# Fitting a minibinder to an archaeal tRNA transglycosylase

An exposed protein surface that mixes grease with charge poses an awkward problem. A binder has to shield the nonpolar side chains from water while leaving their charged neighbours either solvated or paired. Our site, on tRNA-guanine(15) transglycosylase from the TACK group of archaea, is such a surface, with leucine, isoleucine, valine and methionine lying among lysines and an aspartate.

The target, possibly a single domain of the enzyme: MEKFVKLQQSLDALFGRGTSKFLPKDLDIELSRKTGRIRTVSHKGKLLCTLRINGSLAISINFAQTLLQSKTFKENCIEVNKDAAPFVMEGRSVFCKHVTWCGKNVKVSSDTPVLFENQVIAVGKAILSSKMISDLNLGVAIKVRDSLKSRKEKIVV

The starting binder, 92 residues long: HSEGDEENKERFERLNRRFLRAQARFQRSGLRTIPFLRAFKRRFKPILRRMNAAIERIEDEELREELSAILQPNLIFAGQVYEMLEEKEAAQ

The two are predicted to dock like this:
């Protein structure tokens, strides 16, 4: 119970108030043996997120899709154009020139879902902030950590 | 590399030195006022754009990756300046 409230607070702090409203019930929360802090969060055998030692949160593609129901959460995302979407699905970085829209809450090092046609196609680390993406429009915006096609290749059955 | 790749690499390196000098002046100044941050942002934006343009003209993929790795810390630092300015402007 206390663990669930801490997770809600972390999500809202990182992604904006109201984000945790869409957190599913019945979670499996793994704690760090060393620190006692939340390490991983799963739901029905599927990973939702991990919390890193530095306090950052690594979100899964499926969890990001669920949270996208929140307009506040969407402000932590970016959208890419049609030409870039296939390459991003393969795990390639998102360049600023491919970004068609960037949420105002995207900051350097934030965990950032990448959208195409309202579908989360990848998640990764923002290398540039929202202001830099829109103002400079140059360089790598997001370094992709996980993507729809790359994820399937790594999860072999 | 091609001869054009070497020319663009040299252009990138000159621009990187300009950026690093501007960064050093920023750090030495200690100033964090809105007018100072705006002036500094105006100074580094064209440098960063030209550095990226030099990378885009390079044909050798390995060289592009090397120079992109050099550019990225500069972009991260610039992002910190953007964040500082945004915070101060919101507090006005």
């Amino acid at each position: 119970m206390e663990k669930f409230v801490k997770l809600q607070q972390s999500l809202d702090a990182l992604f904006g108030r109201g984000t945790s409203k869409f957190l599913p019930k019945d979670l499996d929360i793994e704690l760090s043996r060393k620190t006692g802090r939340i390490r991983t969060v799963s739901h029905k055998g599927k990973l939702l997120c991990t919390l890193r030692i530095n306090g950052s949160l690594a979100i899964s593609i499926n969890f990001a899709q669920t949270l996208l129901q929140s307009k506040t959460f969407k402000e932590n995302c970016i959208e890419v154009n049609k030409d870039a979407a296939p390459f991003v699905m393969e795990g390639r970085s998102v360049f600023c020139k491919h970004v068609t829209w960037c949420g105002k809450n995207v900051k350097v090092s934030s965990d950032t879902p990448v959208l195409f046609e309202n579908q989360v196609i990848a998640v990764g680390k923002a290398i540039l902030s929202s202001k830099m993406i829109s103002d400079l429009n140059l360089g790598v915006a997001i370094k992709v950590r996980d993507s729809l096609k790359s994820r399937k290749e790594k999860i072999v059955v | 590399h091609s001869e054009g790749d070497e020319e663009n690499k040299e252009r990138f390196e000159r621009l990187n030195r300009r950026f690093l000098r501007a960064q050093a002046r920023f750090q030495r100044s200690g100033l964090r006022t809105i007018p100072f941050l705006r002036a500094f942002k105006r100074r580094f934006k064209p440098i960063l754009r030209r550095m990226n343009a030099a990378i885009e003209r390079i044909e050798d993929e390995e060289l592009r990756e090397e120079l992109s790795a050099i550019l990225q810390p500069n972009l991260i630092f610039a992002g910190q300046v953007y964040e500082m300015l945004e915070e101060k402007e919101a507090a006005q």

Every structure and every change in binding described here comes from computer prediction, with nothing measured at the bench.

The binder initially docks through its second and third helices. From helix 2, K45 forms a salt bridge with the target's D135, R49 hydrogen-bonds to that residue's backbone, and N52 meets the target's L138. From helix 3, Q72 lies against the target's I127, L75 and A78 against its M132, and Y82 hydrogen-bonds to its D135. Each candidate is compared with the parent, meaning the best design up to that point. Mutations are always in the binder.

## Helix 2 beside the target's L138

The first candidate carries A53->R, replacing a helix 2 alanine that has no consistent contact with the target. The mutation is predicted to be harmless, but brings no gain, and the parent stays. The arginine only grazes the target's L138, while the target's L136 trades contact with binder Y82 for contact with R49. This position probably faces enough solvent to accommodate a long, charged side chain without making use of it.

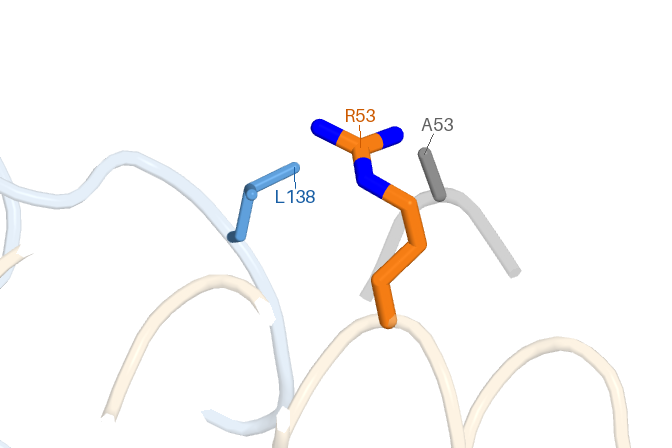
A53->R beside the target's L138, with the old side chain in gray, the new one in orange and target residues in blue. These views use one predicted model apiece and draw its polar contacts as dashes; some don't hold up in repeat predictions, and the text doesn't count them.

## Helix 3 along the target's V108, K131 and M132

I76->F changes a helix 3 isoleucine that brushes the target's V108 and I127. This candidate scores above the parent and takes its place. The phenylalanine settles against V108, and binder E83 gains a salt bridge with the target's K107. Binder R49 also gains a backbone hydrogen bond to the target's L136, though Q72 and Y82 lose some packing. The ring likely reaches nonpolar surface that the shorter isoleucine could only skim.

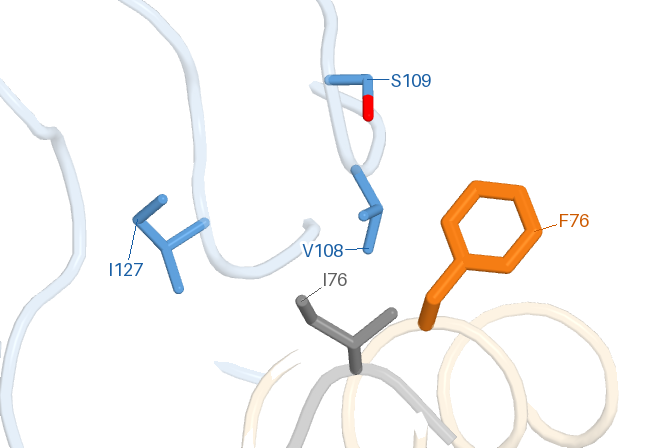
I76->F with the target's V108, S109 and I127.

Farther along helix 3, E86->K reverses the charge of a glutamate resting against the target's K131. It is predicted to be very harmful. The new lysine hydrogen-bonds to the backbone of the target's K104, but the binder loses E83's salt bridge and L75's contact with the target's M132. Placing a positive charge among the target's lysines plausibly pushes this end of the helix out of position.

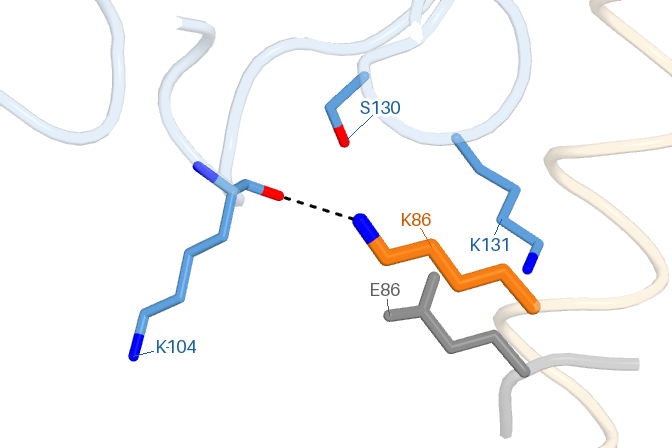
E86->K with the target's K104, S130 and K131.

The next candidate combines F76->D, at the ring lying on the target's V108, with A78->G, at an alanine lightly touching its M132. The pair scores far below the parent. Both replacements keep those neighbours, so the contacts alone do not explain the drop. Aspartate is costly to bury against valine, and glycine tends to destabilize helices; either or both could be responsible.

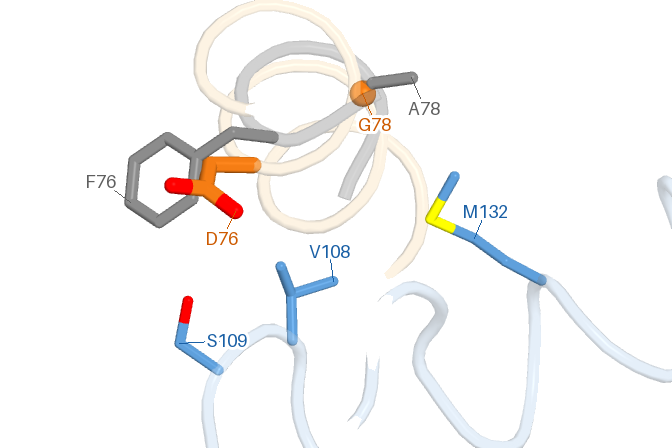
F76->D and A78->G with the target's V108, S109 and M132.

## Helix 2 near the target's G139

E56->Q removes the charge from a glutamate that just reaches the target's G139. The mutation is predicted to be harmful and is dropped. Glutamine makes no lasting contact with the target. So faint a lost contact explains little, although the acid might benefit from this lysine-rich target at longer range.

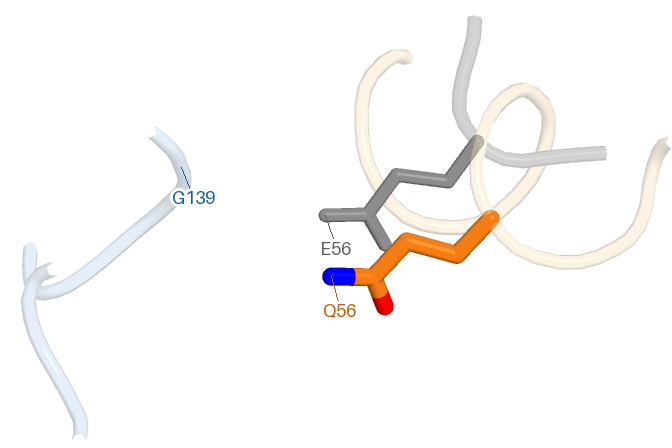
E56->Q near the target's G139.

## Helix 3 across the target's strands and loops

In the parent, binder Q72 only skims the target's V108 and I127. With Q72->F, the candidate scores above the parent and replaces it, so both F72 and F76 go forward. The new ring lies against the target's V108, S109, K125 and I127, and neighbouring F76 now reaches S109 too. A flat, nonpolar ring seems well matched to this patch, where even lysine offers a hydrocarbon stem to lean on.

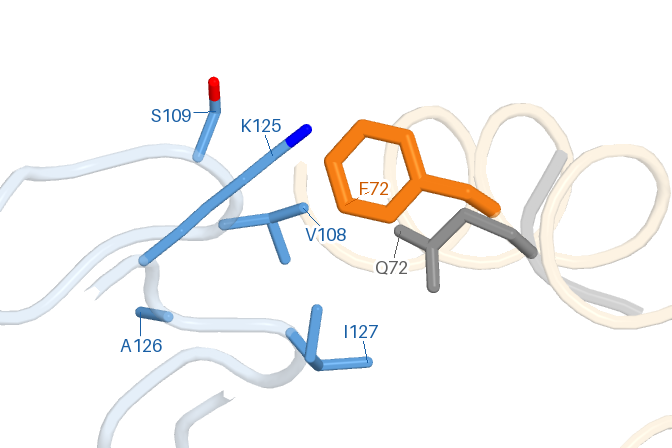
Q72->F with the target's V108, S109, K125, A126 and I127.

F72->G strips away the side chain covering that patch. The result falls far below the parent. Glycine holds no contact with the target, and binder F76 slips off the target's S109. Lost burial is the likely cause, perhaps compounded by a more flexible helix.

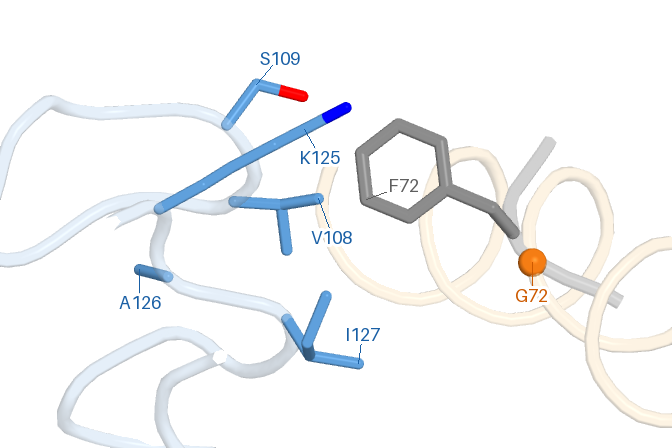
F72->G with the target's V108, S109, K125, A126 and I127.

One turn along, binder L75 nestles against the target's L128 and M132. Shortening it with L75->A is predicted to be very harmful. The variant cannot be placed reliably on the target, so there are no new contacts to interpret. A methyl group presumably leaves much of the leucine's space empty.

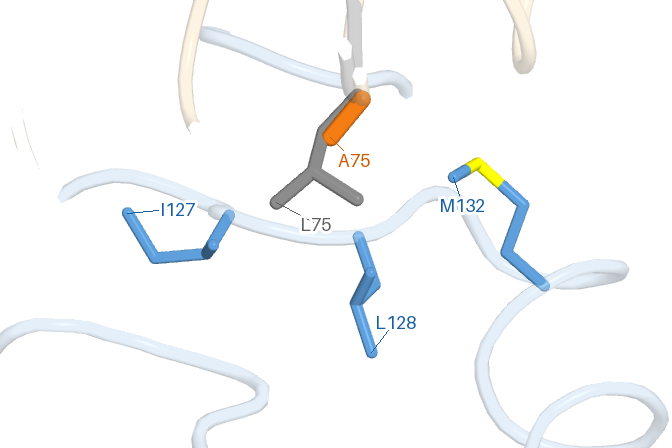
L75->A, with the variant overlaid on the parent's pose, beside the target's I127, L128 and M132.

Another candidate pairs R49->K with F72->Q. The arginine hydrogen-bonds to the backbone of the target's D135 and leans on its L138, while the phenylalanine covers the patch from V108 to I127 described above. Together the mutations score far below the parent. K49 contacts the target's L136 and L138 without that hydrogen bond, and Q72 hydrogen-bonds to its S109 but gives up the ring's packing. A new salt bridge from binder E86 to the target's K131 does not make up the difference. Losing F72 is a reasonable suspect, given its earlier advantage over glutamine, but the lysine's share is unknown.

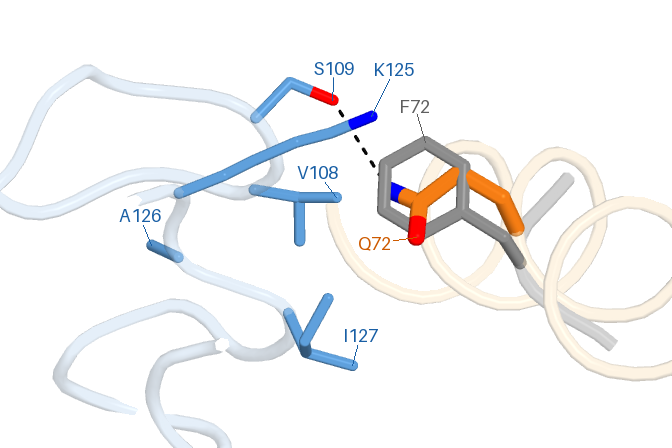
F72->Q, one of this candidate's mutations, with the target's V108, S109, K125, A126 and I127.

L75->I swaps the leucine against the target's L128 and M132 for its isomer. The prediction is that this is very harmful, and no trustworthy docking arrangement emerges. Since size and greasiness are essentially unchanged, shape is the probable issue: isoleucine branches right beside the backbone, whereas leucine carries its fork farther out.

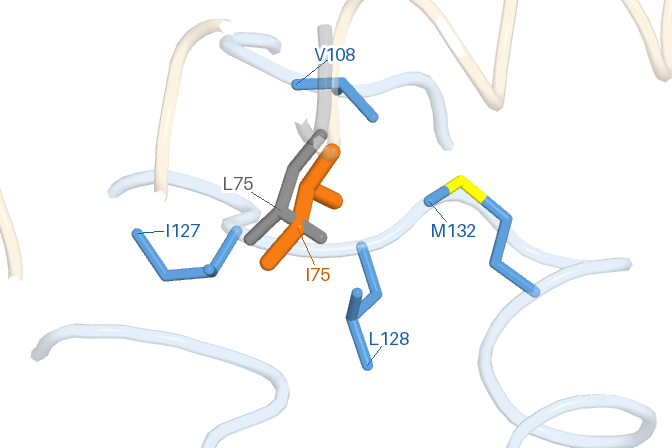
L75->I, with the variant superimposed on the parent's pose, beside the target's V108, I127, L128 and M132.

A78->D puts an acid in place of the small binder residue that grazes the target's M132. This candidate scores far below the parent, and its position on the target is too uncertain to read. The carboxylate would probably be crowded against methionine, shedding water without finding a partner. A lightly contacting residue can still have little room for change.

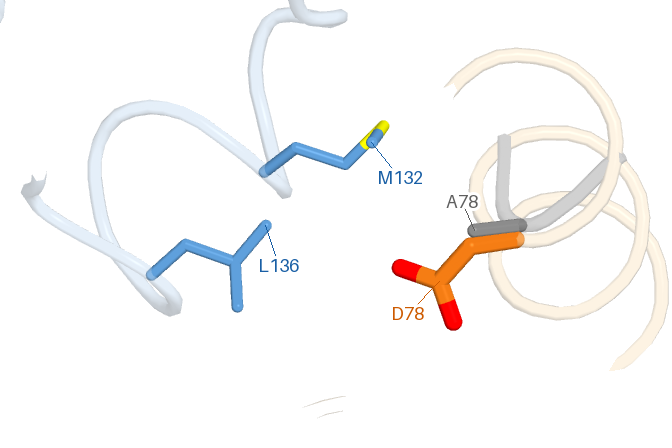
A78->D, with the variant overlaid on the parent's pose, beside the target's M132 and L136.

F72->W enlarges the ring that spans the target's V108, S109, K125 and I127. It is predicted to be very harmful. Of those partners tryptophan retains only K125, while binder L75 loses the target's M132 and F76 loses its S109. The larger ring apparently fails to seat in the same place and disturbs its neighbours.

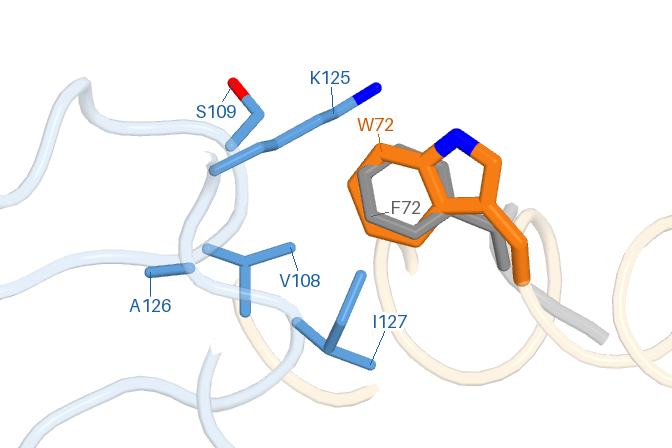
F72->W with the target's V108, S109, K125, A126 and I127.

With L75->T, a smaller, partly polar residue replaces the leucine touching the target's L128 and M132. The candidate lands far below the parent. Threonine makes only glancing contact with these residues and I127. Both binder F72 and F76 lose the target's S109, and E83 loses its packing against the target's K107. Short like alanine and branched near the backbone like isoleucine, threonine may share the drawbacks of both.

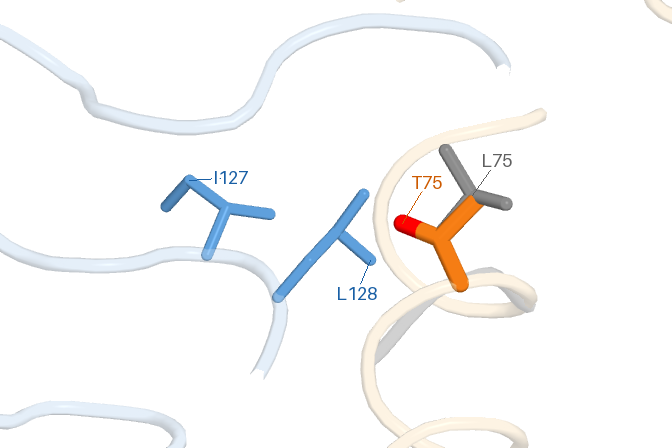
L75->T, with the parent superimposed on the new pose, beside the target's I127 and L128.

F72->V and F76->W together redistribute bulk between the two rings, which share the target's V108 and S109. The combination is predicted to be very harmful. V72 keeps only the target's I127, while W76 stays on V108 and hydrogen-bonds to S109. Extra size at position 76 does not seem to replace the coverage lost at 72, though the two effects cannot be separated.

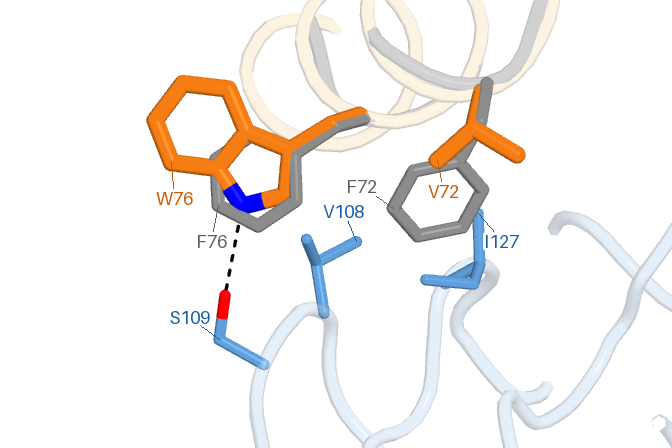
F72->V and F76->W, with the parent overlaid on the new pose, beside the target's V108, S109 and I127.

F72->H puts a smaller, polar ring where phenylalanine meets the target's V108, S109, K125 and I127. It scores below the parent, though less drastically than glycine or tryptophan did. Histidine hydrogen-bonds to S109 but loses the broad packing, and binder F76 parts from that serine. A roughly similar shape may soften the loss, yet the hydrogen bond appears to be a poor exchange for nonpolar coverage.

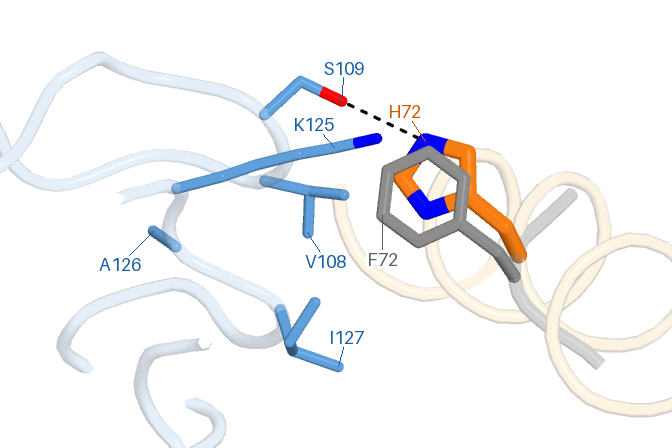
F72->H with the target's V108, S109, K125, A126 and I127.

## Helix 2 at the target's L138 loop

R49->K now appears alongside N52->F. In the parent, R49 bonds to the backbone of the target's D135 and rests on its L138, while N52 only brushes L138 and G139. This pair is predicted to be helpful, and both mutations enter the new parent. F52 presses against the target's L128, L138 and G139. K49 shifts to the target's L136, giving up the hydrogen bond, and binder K45 adds packing against D135. Covering leucines with a ring is an appealing explanation, but neither mutation is tested alone, so the credit belongs to the pair.

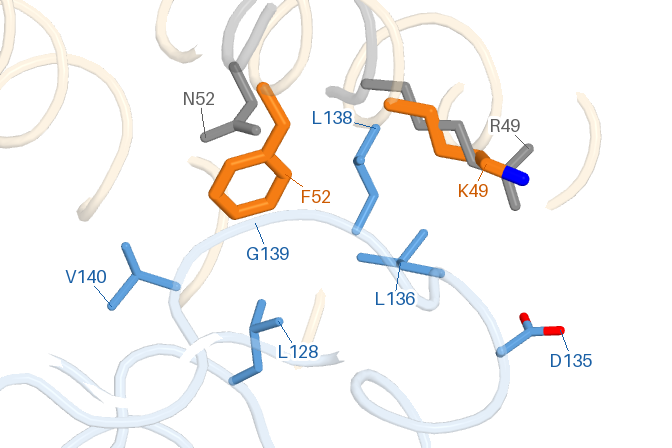
N52->F and R49->K with the target's L128, D135, L136, L138, G139 and V140.

## The middle of helix 3

L75->F and F76->L exchange two adjacent binder residues: the leucine against the target's L128 and M132, and the ring against its V108 and S109. The swap scores far below the parent. F75 keeps both partners and adds the target's I127, while L76 holds only V108. Binder F52 moves off the target's L128 and onto V140. The ring at 75 may crowd F52, or leucine at 76 may cover too little; the same composition evidently need not give the same fit.

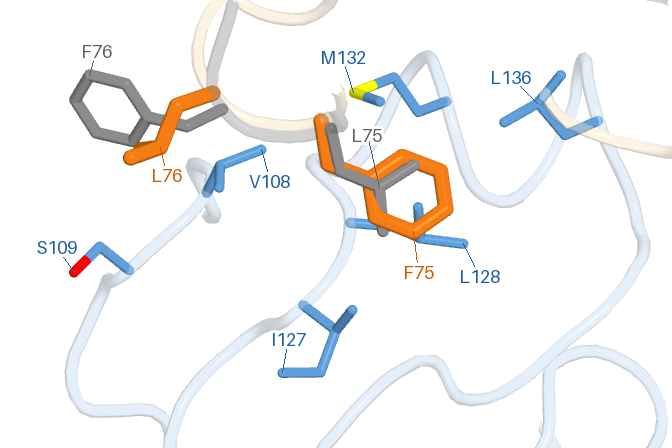
L75->F and F76->L with the target's V108, S109, I127, L128, M132 and L136.

## What this surface asks of a binder

The best design overall carries R49->K, N52->F, Q72->F and I76->F. It scores far above the starting binder, with a confidently predicted interface.

Its sequence: HSEGDEENKERFERLNRRFLRAQARFQRSGLRTIPFLRAFKRRFKPILKRMFAAIERIEDEELREELSAILFPNLFFAGQVYEMLEEKEAAQ

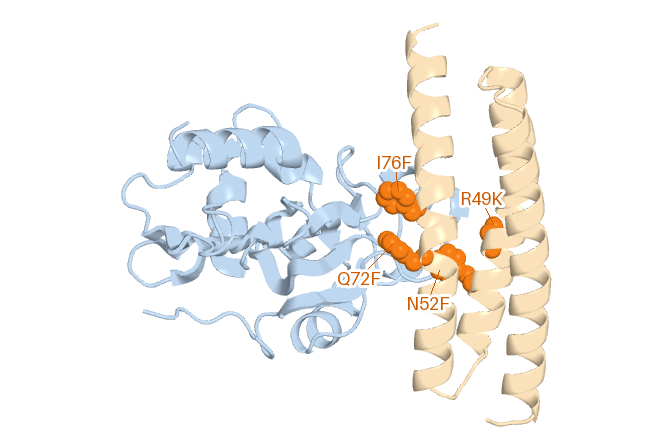
The complete final complex, with the target in pale blue, the binder in pale orange and side chains that differ from the start as orange spheres.

The predictions favor a closely fitted nonpolar centre. On helix 3, that means phenylalanine at 72 over the target's V108, S109, K125 and I127, another at 76 on V108 and S109, and leucine at 75 against L128 and M132. On helix 2, they favor F52 over the target's L128, L138 and G139, together with K49 against L136.

Polar contacts frame this centre in the model, although they are not mutated directly. Binder K41 and K45 form salt bridges with the target's D135, and Y82 hydrogen-bonds to it while leaning on M132. Binder E65 and E83 pair with the target's K143 and K107, respectively.

The predictions also favor keeping glutamate at binder positions 56 and 86 and alanine at 78, while position 53 tolerates arginine. They argue against a positive charge at 86, an acid at 78, short or beta-branched residues at 75, and smaller, more polar or bulkier replacements for F72. On this surface, a nonpolar side chain is expected to help only when its shape suits the spot.